# Point mutations in a nanobody against a DUF982 protein

The target was the DUF982 domain-containing protein from Aquibium oceanicum.

Target sequence: MERGWFDFPVVIAVEGVGIRSVRSAREAAIILRSQWPAERGRRHEIAMKACQNVIEGHVAPVLCRRAFEAAAREAGILKE

Starting nanobody, numbered sequentially along the chain: QVQLQESGGGLVQAGGSLRLSCTTSGRTFSIGVLSWFRQAPGEEREFVGAINKRFGRTYYADSVKGRFTISRDNAKNTFYLQMNSLKTEDTAVYYCAADMEGDDSVSPEDWYWGQGTQVTVSS

Co-folded model of the target and the binder:
Amino acid sequence: MERGWFDFPVVIAVEGVGIRSVRSAREAAIILRSQWPAERGRRHEIAMKACQNVIEGHVAPVLCRRAFEAAAREAGILKE
Amino acid sequence: QVQLQESGGGLVQAGGSLRLSCTTSGRTFSIGVLSWFRQAPGEEREFVGAINKRFGRTYYADSVKGRFTISRDNAKNTFYLQMNSLKTEDTAVYYCAADMEGDDSVSPEDWYWGQGTQVTVSS
């Protein structure tokens, strides 16, 4: 069962929704695609690639978590 | 820069065990994730497993889970792949590859790679 589960969640603030605990590469990919701030930096694209690589089974989930956290920090939505 | 060298490959009977080593040198403190891959002739490279160097968490492909174990020895700058209950389907060249902590390299083609070591499992 390929899940892409993170070791621990990444906590972000989604405008209009509130605080979200993101627990997997699949969840992260959905948020990056459809629930991300309109202004998108370089880290958003890197995180999209990382999540796809994890979902396809090419790399370990920790790489998506790391890229997603960096993207959330870049976007100013990471809750530390 | 980091350099990686695999060793410990060879011929082994099905059901047997083998331990591969990945010796690292250079900027080893900066290694983020150490991964093992394998490639059989005519096949695409396949993810086998990985270890987060800092926290020691391990990850495995379903095809090897329960049979393979990744560990590390930080004093020797060496990572290990213990392969138990080997099958003929495990025959491949095995590679270790490393990304660097804080790097934007999320795709395996951008990582640092070893030269590979052949594992052959006979019936």
């Amino acid at each position: 069962m390929e899940r892409g589960w993170f070791d621990f969640p990444v906590v972000i603030a989604v405008e209009g929704v509130g605080i979200r605990s993101v627990r997997s590469a699949r969840e992260a990919a959905i948020i990056l695609r459809s629930q991300w701030p309109a202004e998108r930096g370089r880290r958003h694209e890197i995180a999209m690639k990382a999540c796809q690589n994890v979902i396809e089974g090419h790399v370990a989930p920790v790489l998506c978590r790391r890229a997603f956290e960096a993207a959330a920090r870049e976007a100013g939505i990471l809750k530390e | 820069q980091v350099q990686l060298q695999e060793s410990g490959g060879g011929l082994v009977q099905a059901g047997g065990s083998l331990r591969l080593s990945c010796t690292t040198s250079g900027r080893t403190f900066s290694i983020g994730v150490l991964s093992w891959f394998r490639q059989a002739p005519g096949e695409e490279r396949e993810f086998v497993g990985a270890i987060n160097k800092r926290f020691g968490r391990t990850y495995y492909a379903d095809s090897v889970k329960g049979r393979f174990t990744i560990s590390r020895d930080n004093a020797k700058n060496t990572f290990y792949l213990q392969m138990n209950s080997l099958k003929t389907e495990d025959t491949a060249v095995y590679y270790c590859a490393a990304d660097m902590e804080g790097d934007d390299s999320v795709s395996p083609e951008d990582w640092y790679w070893g030269q590979g070591t052949q594992v052959t499992v006979s019936s």

Every structure and outcome here reflects how a predictive model saw the interface, and none was measured at the bench.

## Step 1: V33M

V33, in the binder's CDR1, rested against L63 on a target helix. With methionine in its place the design ranked lower, so valine stayed. The variant could not be placed on the target with confidence; possibly the longer side chain did not fit beside L63.

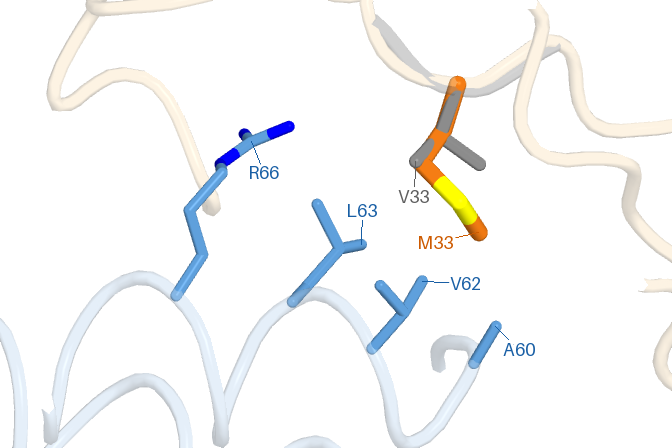
V33M laid onto the earlier design's pose, with the old side chain in gray, the new one in orange and target A60, V62, L63 and R66 in blue. These views use one predicted model apiece and draw its polar contacts as dashes; a bond that most other predictions lack is treated as absent in the text.

## Step 2: M100Q

Glutamine replaced M100 in CDR3, a residue that only grazed target R66. The variant ranked higher and became the best design so far. Q100 was just as marginal to R66, so the contacts did not explain the gain. A polar side chain may simply have suited this peripheral position better.

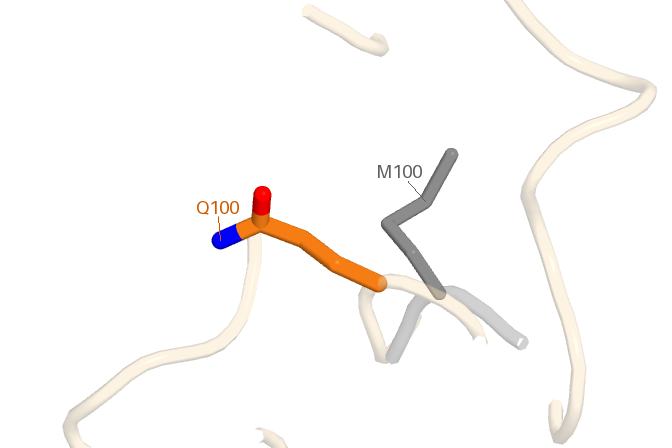
M100Q, with no target residue near enough to be drawn.

## Step 3: D99I

On the M100Q background, binder D99, which formed a salt bridge with target R66, was changed to isoleucine. This was expected to hurt badly, and no reliable complex emerged. Isoleucine can neither balance an arginine's charge nor accept its hydrogen bonds, so the mutation probably removed an important anchor for CDR3.

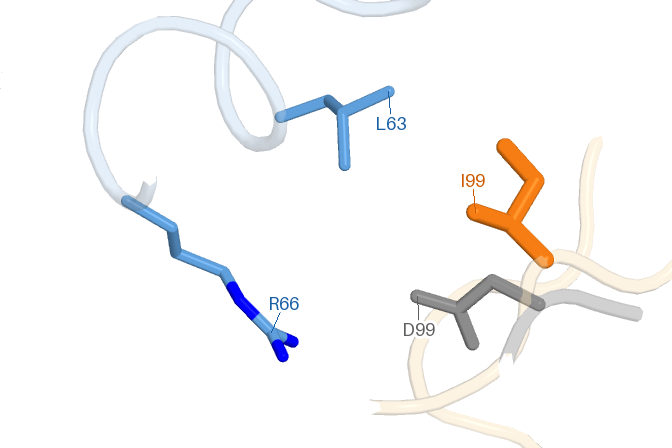
D99I beside target L63 and R66.

## Step 4: E109Y

Further along CDR3, E109 made a salt bridge with target K49. Putting tyrosine there ranked far lower than the best design so far and left the binding mode uncertain. The lost charge pair was a likely cause, though the bulk of the ring could also have contributed.

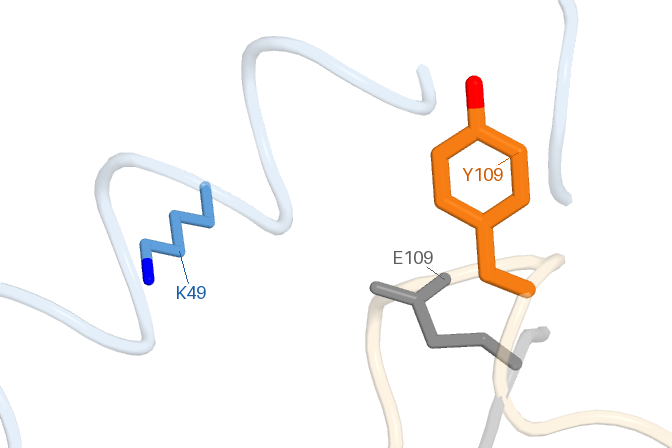
E109Y with target K49.

## Step 5: S107Y

Binder S107, hydrogen-bonded to the same target lysine, was also mutated to tyrosine. The design ranked much lower, with no dependable placement to inspect. Serine takes up very little room, and a large ring may have been hard to accommodate between the loop and the helix carrying K49.

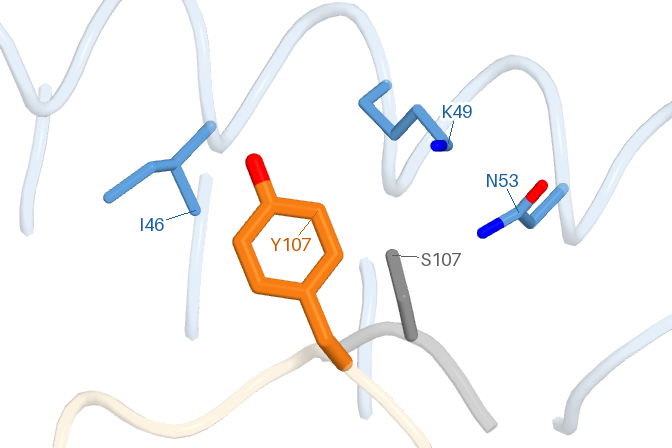
S107Y near target I46, K49 and N53.

## Step 6: D104I

D104 in CDR3 formed salt bridges with target R42 and R43 while lying against I46. Exchanging it for isoleucine was expected to hurt severely. The prediction did not settle on a complex. Isoleucine could in principle pack against I46, but that was apparently no substitute for a carboxylate next to adjacent arginines.

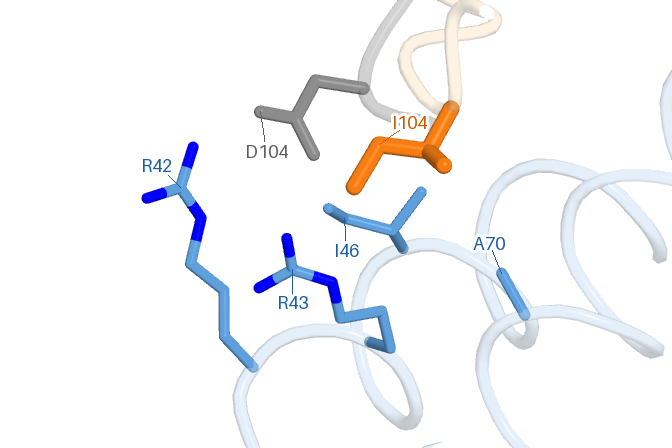
D104I with target R42, R43, I46 and A70.

## Step 7: V33F

Back in CDR1, phenylalanine replaced the valine that touched target L63. This variant ranked far lower, and its position on the target was unresolved. Flexible methionine had cost less than the rigid ring did, which suggested a tight space suited to a small hydrophobic residue.

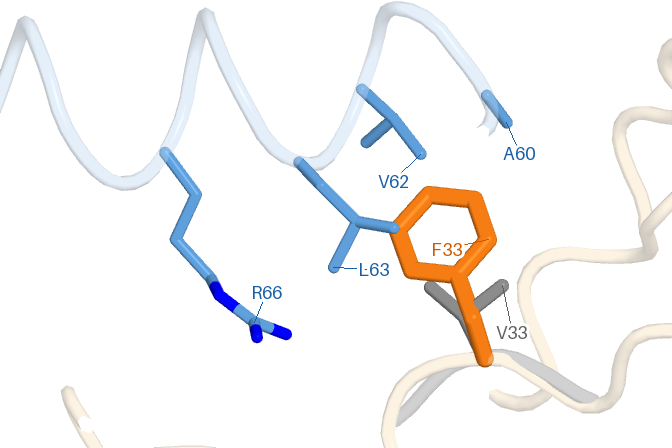
V33F laid onto the earlier design's pose, among target A60, V62, L63 and R66.

## Step 8: G102D

Binder G102, whose backbone hydrogen-bonded to target R66, became aspartate. The mutation was expected to help and was kept, making M100Q/G102D the best design so far.

D102 retained the backbone bond, and nearby contacts shifted: binder V106 left target I46 and picked up L63 and A67, while binder S107 lost its hydrogen bond to target K49. No new salt bridge appeared. The aspartate may have favored a better-seated loop conformation, or added negative charge near a basic part of the target. The S107 bond to K49 looked dispensable, which pointed toward bulk as the trouble in step 5.

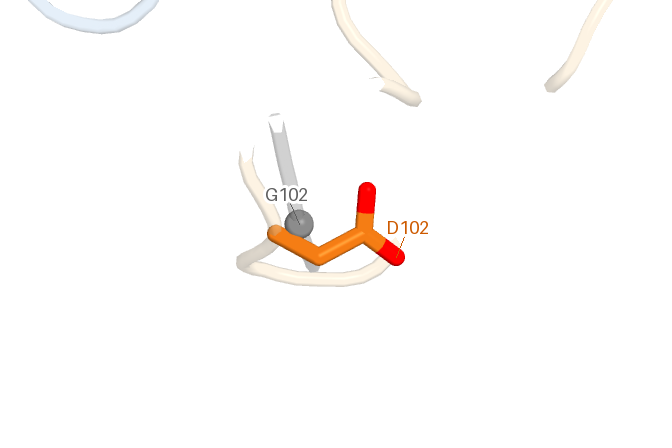
G102D, with no target residue within drawing range.

## Step 9: W111D

W111, near the end of CDR3, covered target V59 and L63. An aspartate here ranked far lower than M100Q/G102D. There was no trustworthy complex to examine, but a short, charged side chain would be a poor partner for these aliphatic residues and would probably leave them exposed.

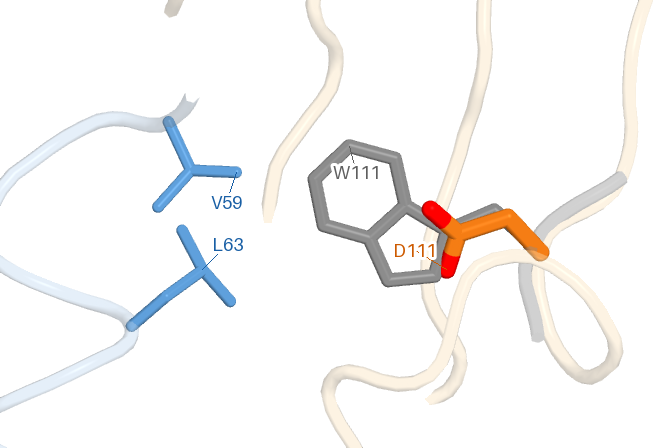
W111D laid onto the earlier design's pose, next to target V59 and L63.

## Step 10: W111Y

The same binder tryptophan, over target V59 and L63, was next changed to tyrosine. This too was expected to hurt a great deal. Y111 held on to L63 but lost V59, and binder V33 also came off L63. Binder V106 traded target L63 and A67 for I46, K49 and a backbone hydrogen bond to N53. An aromatic ring alone seemed insufficient, perhaps because the broader indole organized the whole hydrophobic cluster around L63.

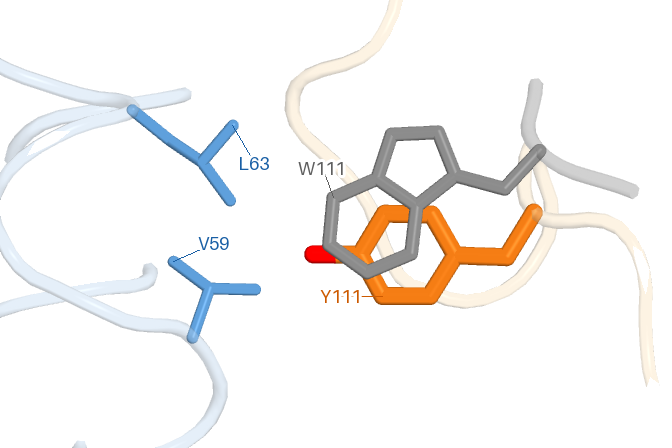
W111Y with target V59 and L63.

## Step 11: R57N

In CDR2, R57 lay against target D7 and formed a salt bridge with it. The asparagine variant ranked about level with the best design so far and was not carried forward. N57 still touched D7 without the charge pair, so this salt bridge appeared to contribute little.

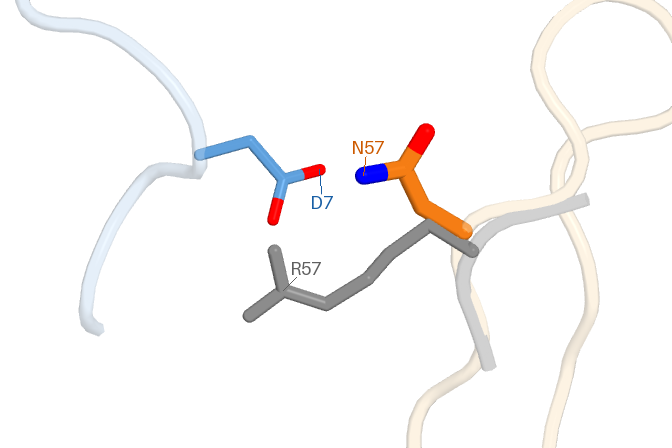
R57N beside target D7.

## Step 12: Y59L

Binder Y59, also in CDR2, contacted and hydrogen-bonded to target D7 and lay across A60, P61 and V62. Leucine in its place ranked much lower, and the model could not position the variant with any certainty. Both the hydroxyl and the ring were gone; a plausible reading was that a branched side chain could not cover this stretch as a flat aromatic face did.

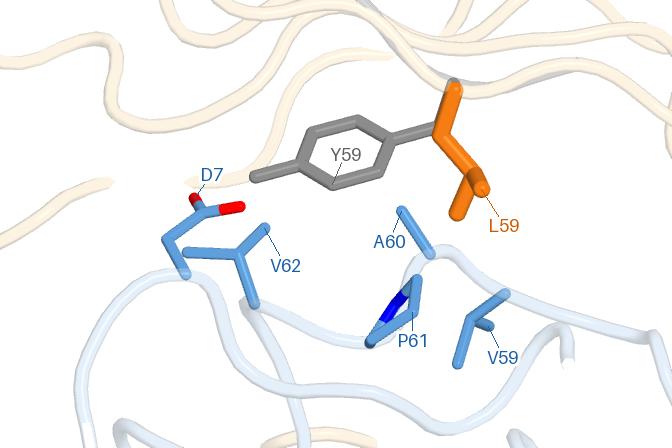
Y59L laid onto the earlier design's pose, with target D7, V59, A60, P61 and V62.

## Step 13: N52D

Aspartate was substituted for binder N52, which just brushed target V62. The ranking hardly moved, and asparagine was retained. D52 brought a negative charge close to target D7, and binder V106 lost its contact with target L63. Neither change seemed to cost much, perhaps because position 52 was so lightly engaged and V106 had other partners.

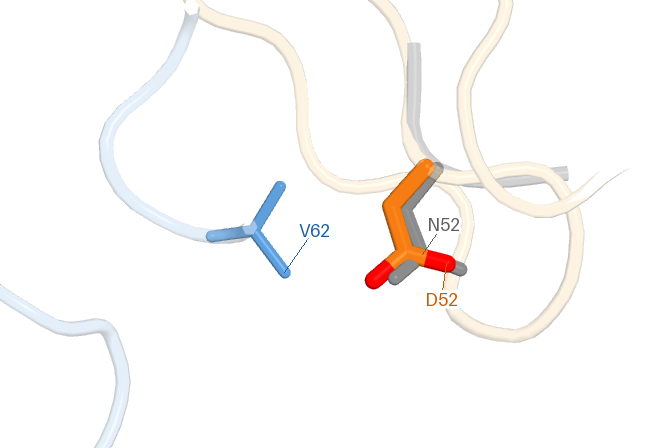
N52D near target V62.

## Step 14: V106G

Binder V106 sat among target A50, L63 and A67. Cutting it back to glycine was expected to hurt heavily. G106 made a backbone hydrogen bond to target N53, but the side-chain packing disappeared. So did the backbone bonds from binder D102 and S105 to target R66, and the salt bridge from binder E109 to target K49. Such widespread losses suggested that valine helped hold the whole loop in register.

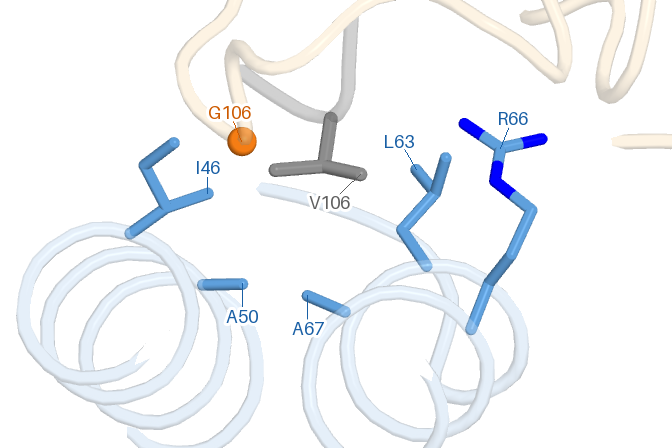
V106G with target I46, A50, L63, R66 and A67.

## Step 15: V106F

Phenylalanine then took the place of that valine between target A50, L63 and A67. The design ranked lower, though by less than with glycine. F106 reached target I46, L63, R66 and A67, while binder D102 and S105 again lost their backbone bonds to R66. The ring probably gained its packing by displacing the loop, at a net cost.

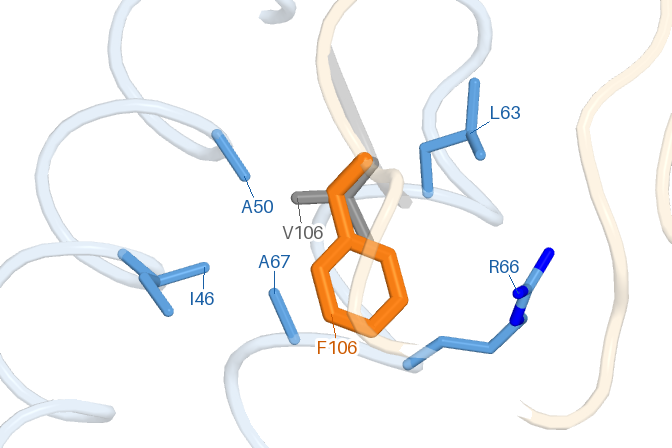
V106F among target I46, A50, L63, R66 and A67.

## Step 16: D103I

D103 in CDR3 leaned on target A70 and was mutated to isoleucine. This ranked lower than the best design so far. I103 kept A70 and added target R43, while binder V106 moved from target L63 and A67 back to I46. Although D103 had made no salt bridge, its charge may have suited the nearby arginines; the shift at V106 was another possible cause.

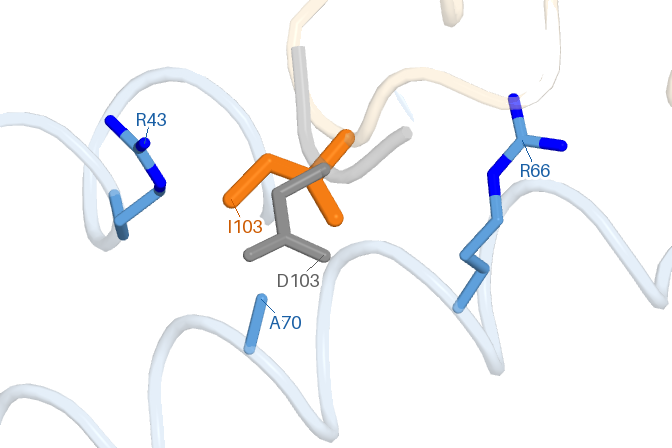
D103I with target R43, R66 and A70.

## Step 17: Y59W

Tryptophan replaced binder Y59, the residue that hydrogen-bonded to target D7 and covered A60, P61 and V62. It ranked higher, and Y59W/M100Q/G102D became the best design so far. W59 kept the packing on A60 through V62 but gave up D7, and binder framework residue F47 gained a contact with target M1. Taken with the leucine result, this implied that a broad aromatic surface mattered more here than the hydrogen bond.

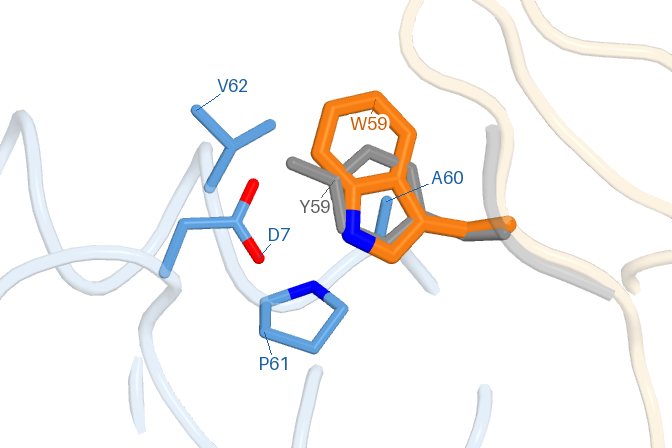
Y59W alongside target D7, A60, P61 and V62.

## Step 18: W111F

In the triple mutant, binder W111 still lay over target V59 and L63, and it was changed to phenylalanine. The mutation was expected to hurt, so tryptophan stayed. F111 touched both residues, while binder V106 lost target A67 and gained I46, K49 and A50. The penalty was smaller than tyrosine's, albeit on a different background. The site seemed to prefer a large, mostly nonpolar ring.

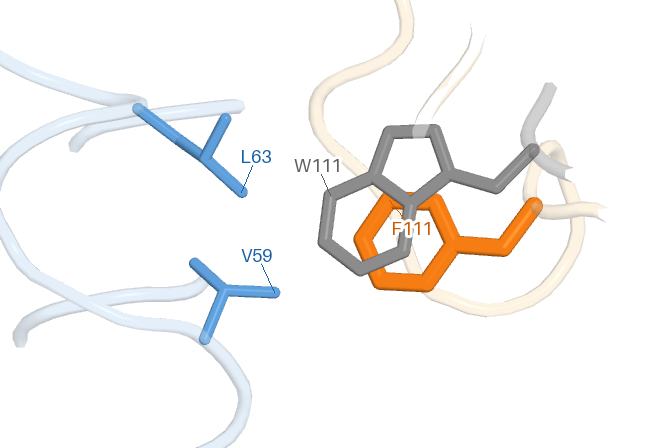
W111F against target V59 and L63.

## Step 19: V106E

Binder V106, now in contact with target L63 and A67, was replaced by glutamate. The variant ranked far lower and yielded no convincing complex. Despite the basic residues nearby, this position faced nonpolar side chains, where burying a carboxylate would probably be costly.

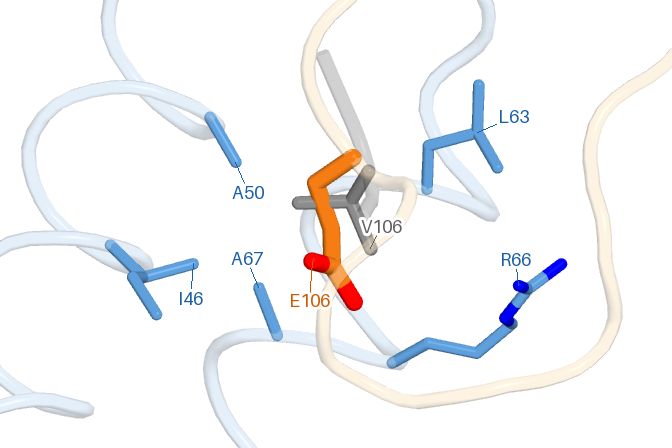
V106E with target I46, A50, L63, R66 and A67.

## The best design and what the predictions favored

The best design overall was Y59W/M100Q/G102D. It ranked far higher than the starting nanobody, and its interface was predicted with confidence.

Final sequence: QVQLQESGGGLVQAGGSLRLSCTTSGRTFSIGVLSWFRQAPGEEREFVGAINKRFGRTWYADSVKGRFTISRDNAKNTFYLQMNSLKTEDTAVYYCAADQEDDDSVSPEDWYWGQGTQVTVSS

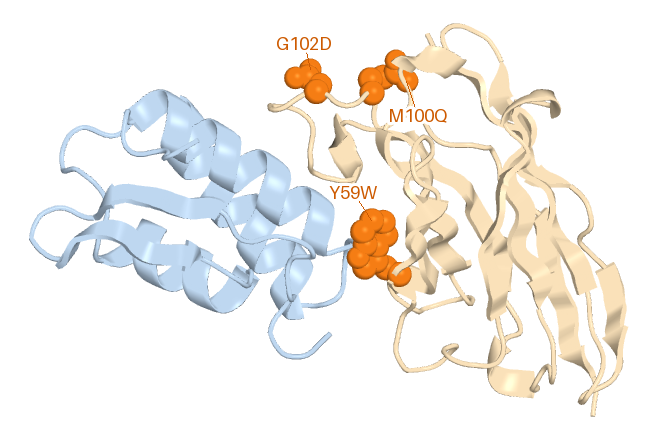
The whole final complex, with the target in pale blue, the binder in pale orange and the side chains of Y59W/M100Q/G102D as orange spheres.

The predictions favored closely fitted hydrophobic cover for the target's surface from V59 to L63. Tryptophan did best at binder positions 59 and 111, with binder F47 and P108, neither of them varied, packing alongside. Around target L63, compact valines were preferred at binder positions 33 and 106.

Toward the target's basic helical residues, the predictions favored an acidic CDR3: D99 paired with target R66, D104 with R42 and R43, and E109 with K49. Aspartate was also preferred at binder positions 102 and 103, glutamine at 100, and a small serine at 107, which ended up hydrogen-bonded to target N53. The binder's polar contacts with target D7 appeared optional.

The changes to avoid, on this computed evidence, were replacing the CDR3 acids with hydrophobic or aromatic residues, adding bulk at binder positions 33, 106 or 107, shrinking the aromatics at 59 or 111, stripping the side chain from 106, and putting a negative charge at 106 or 111.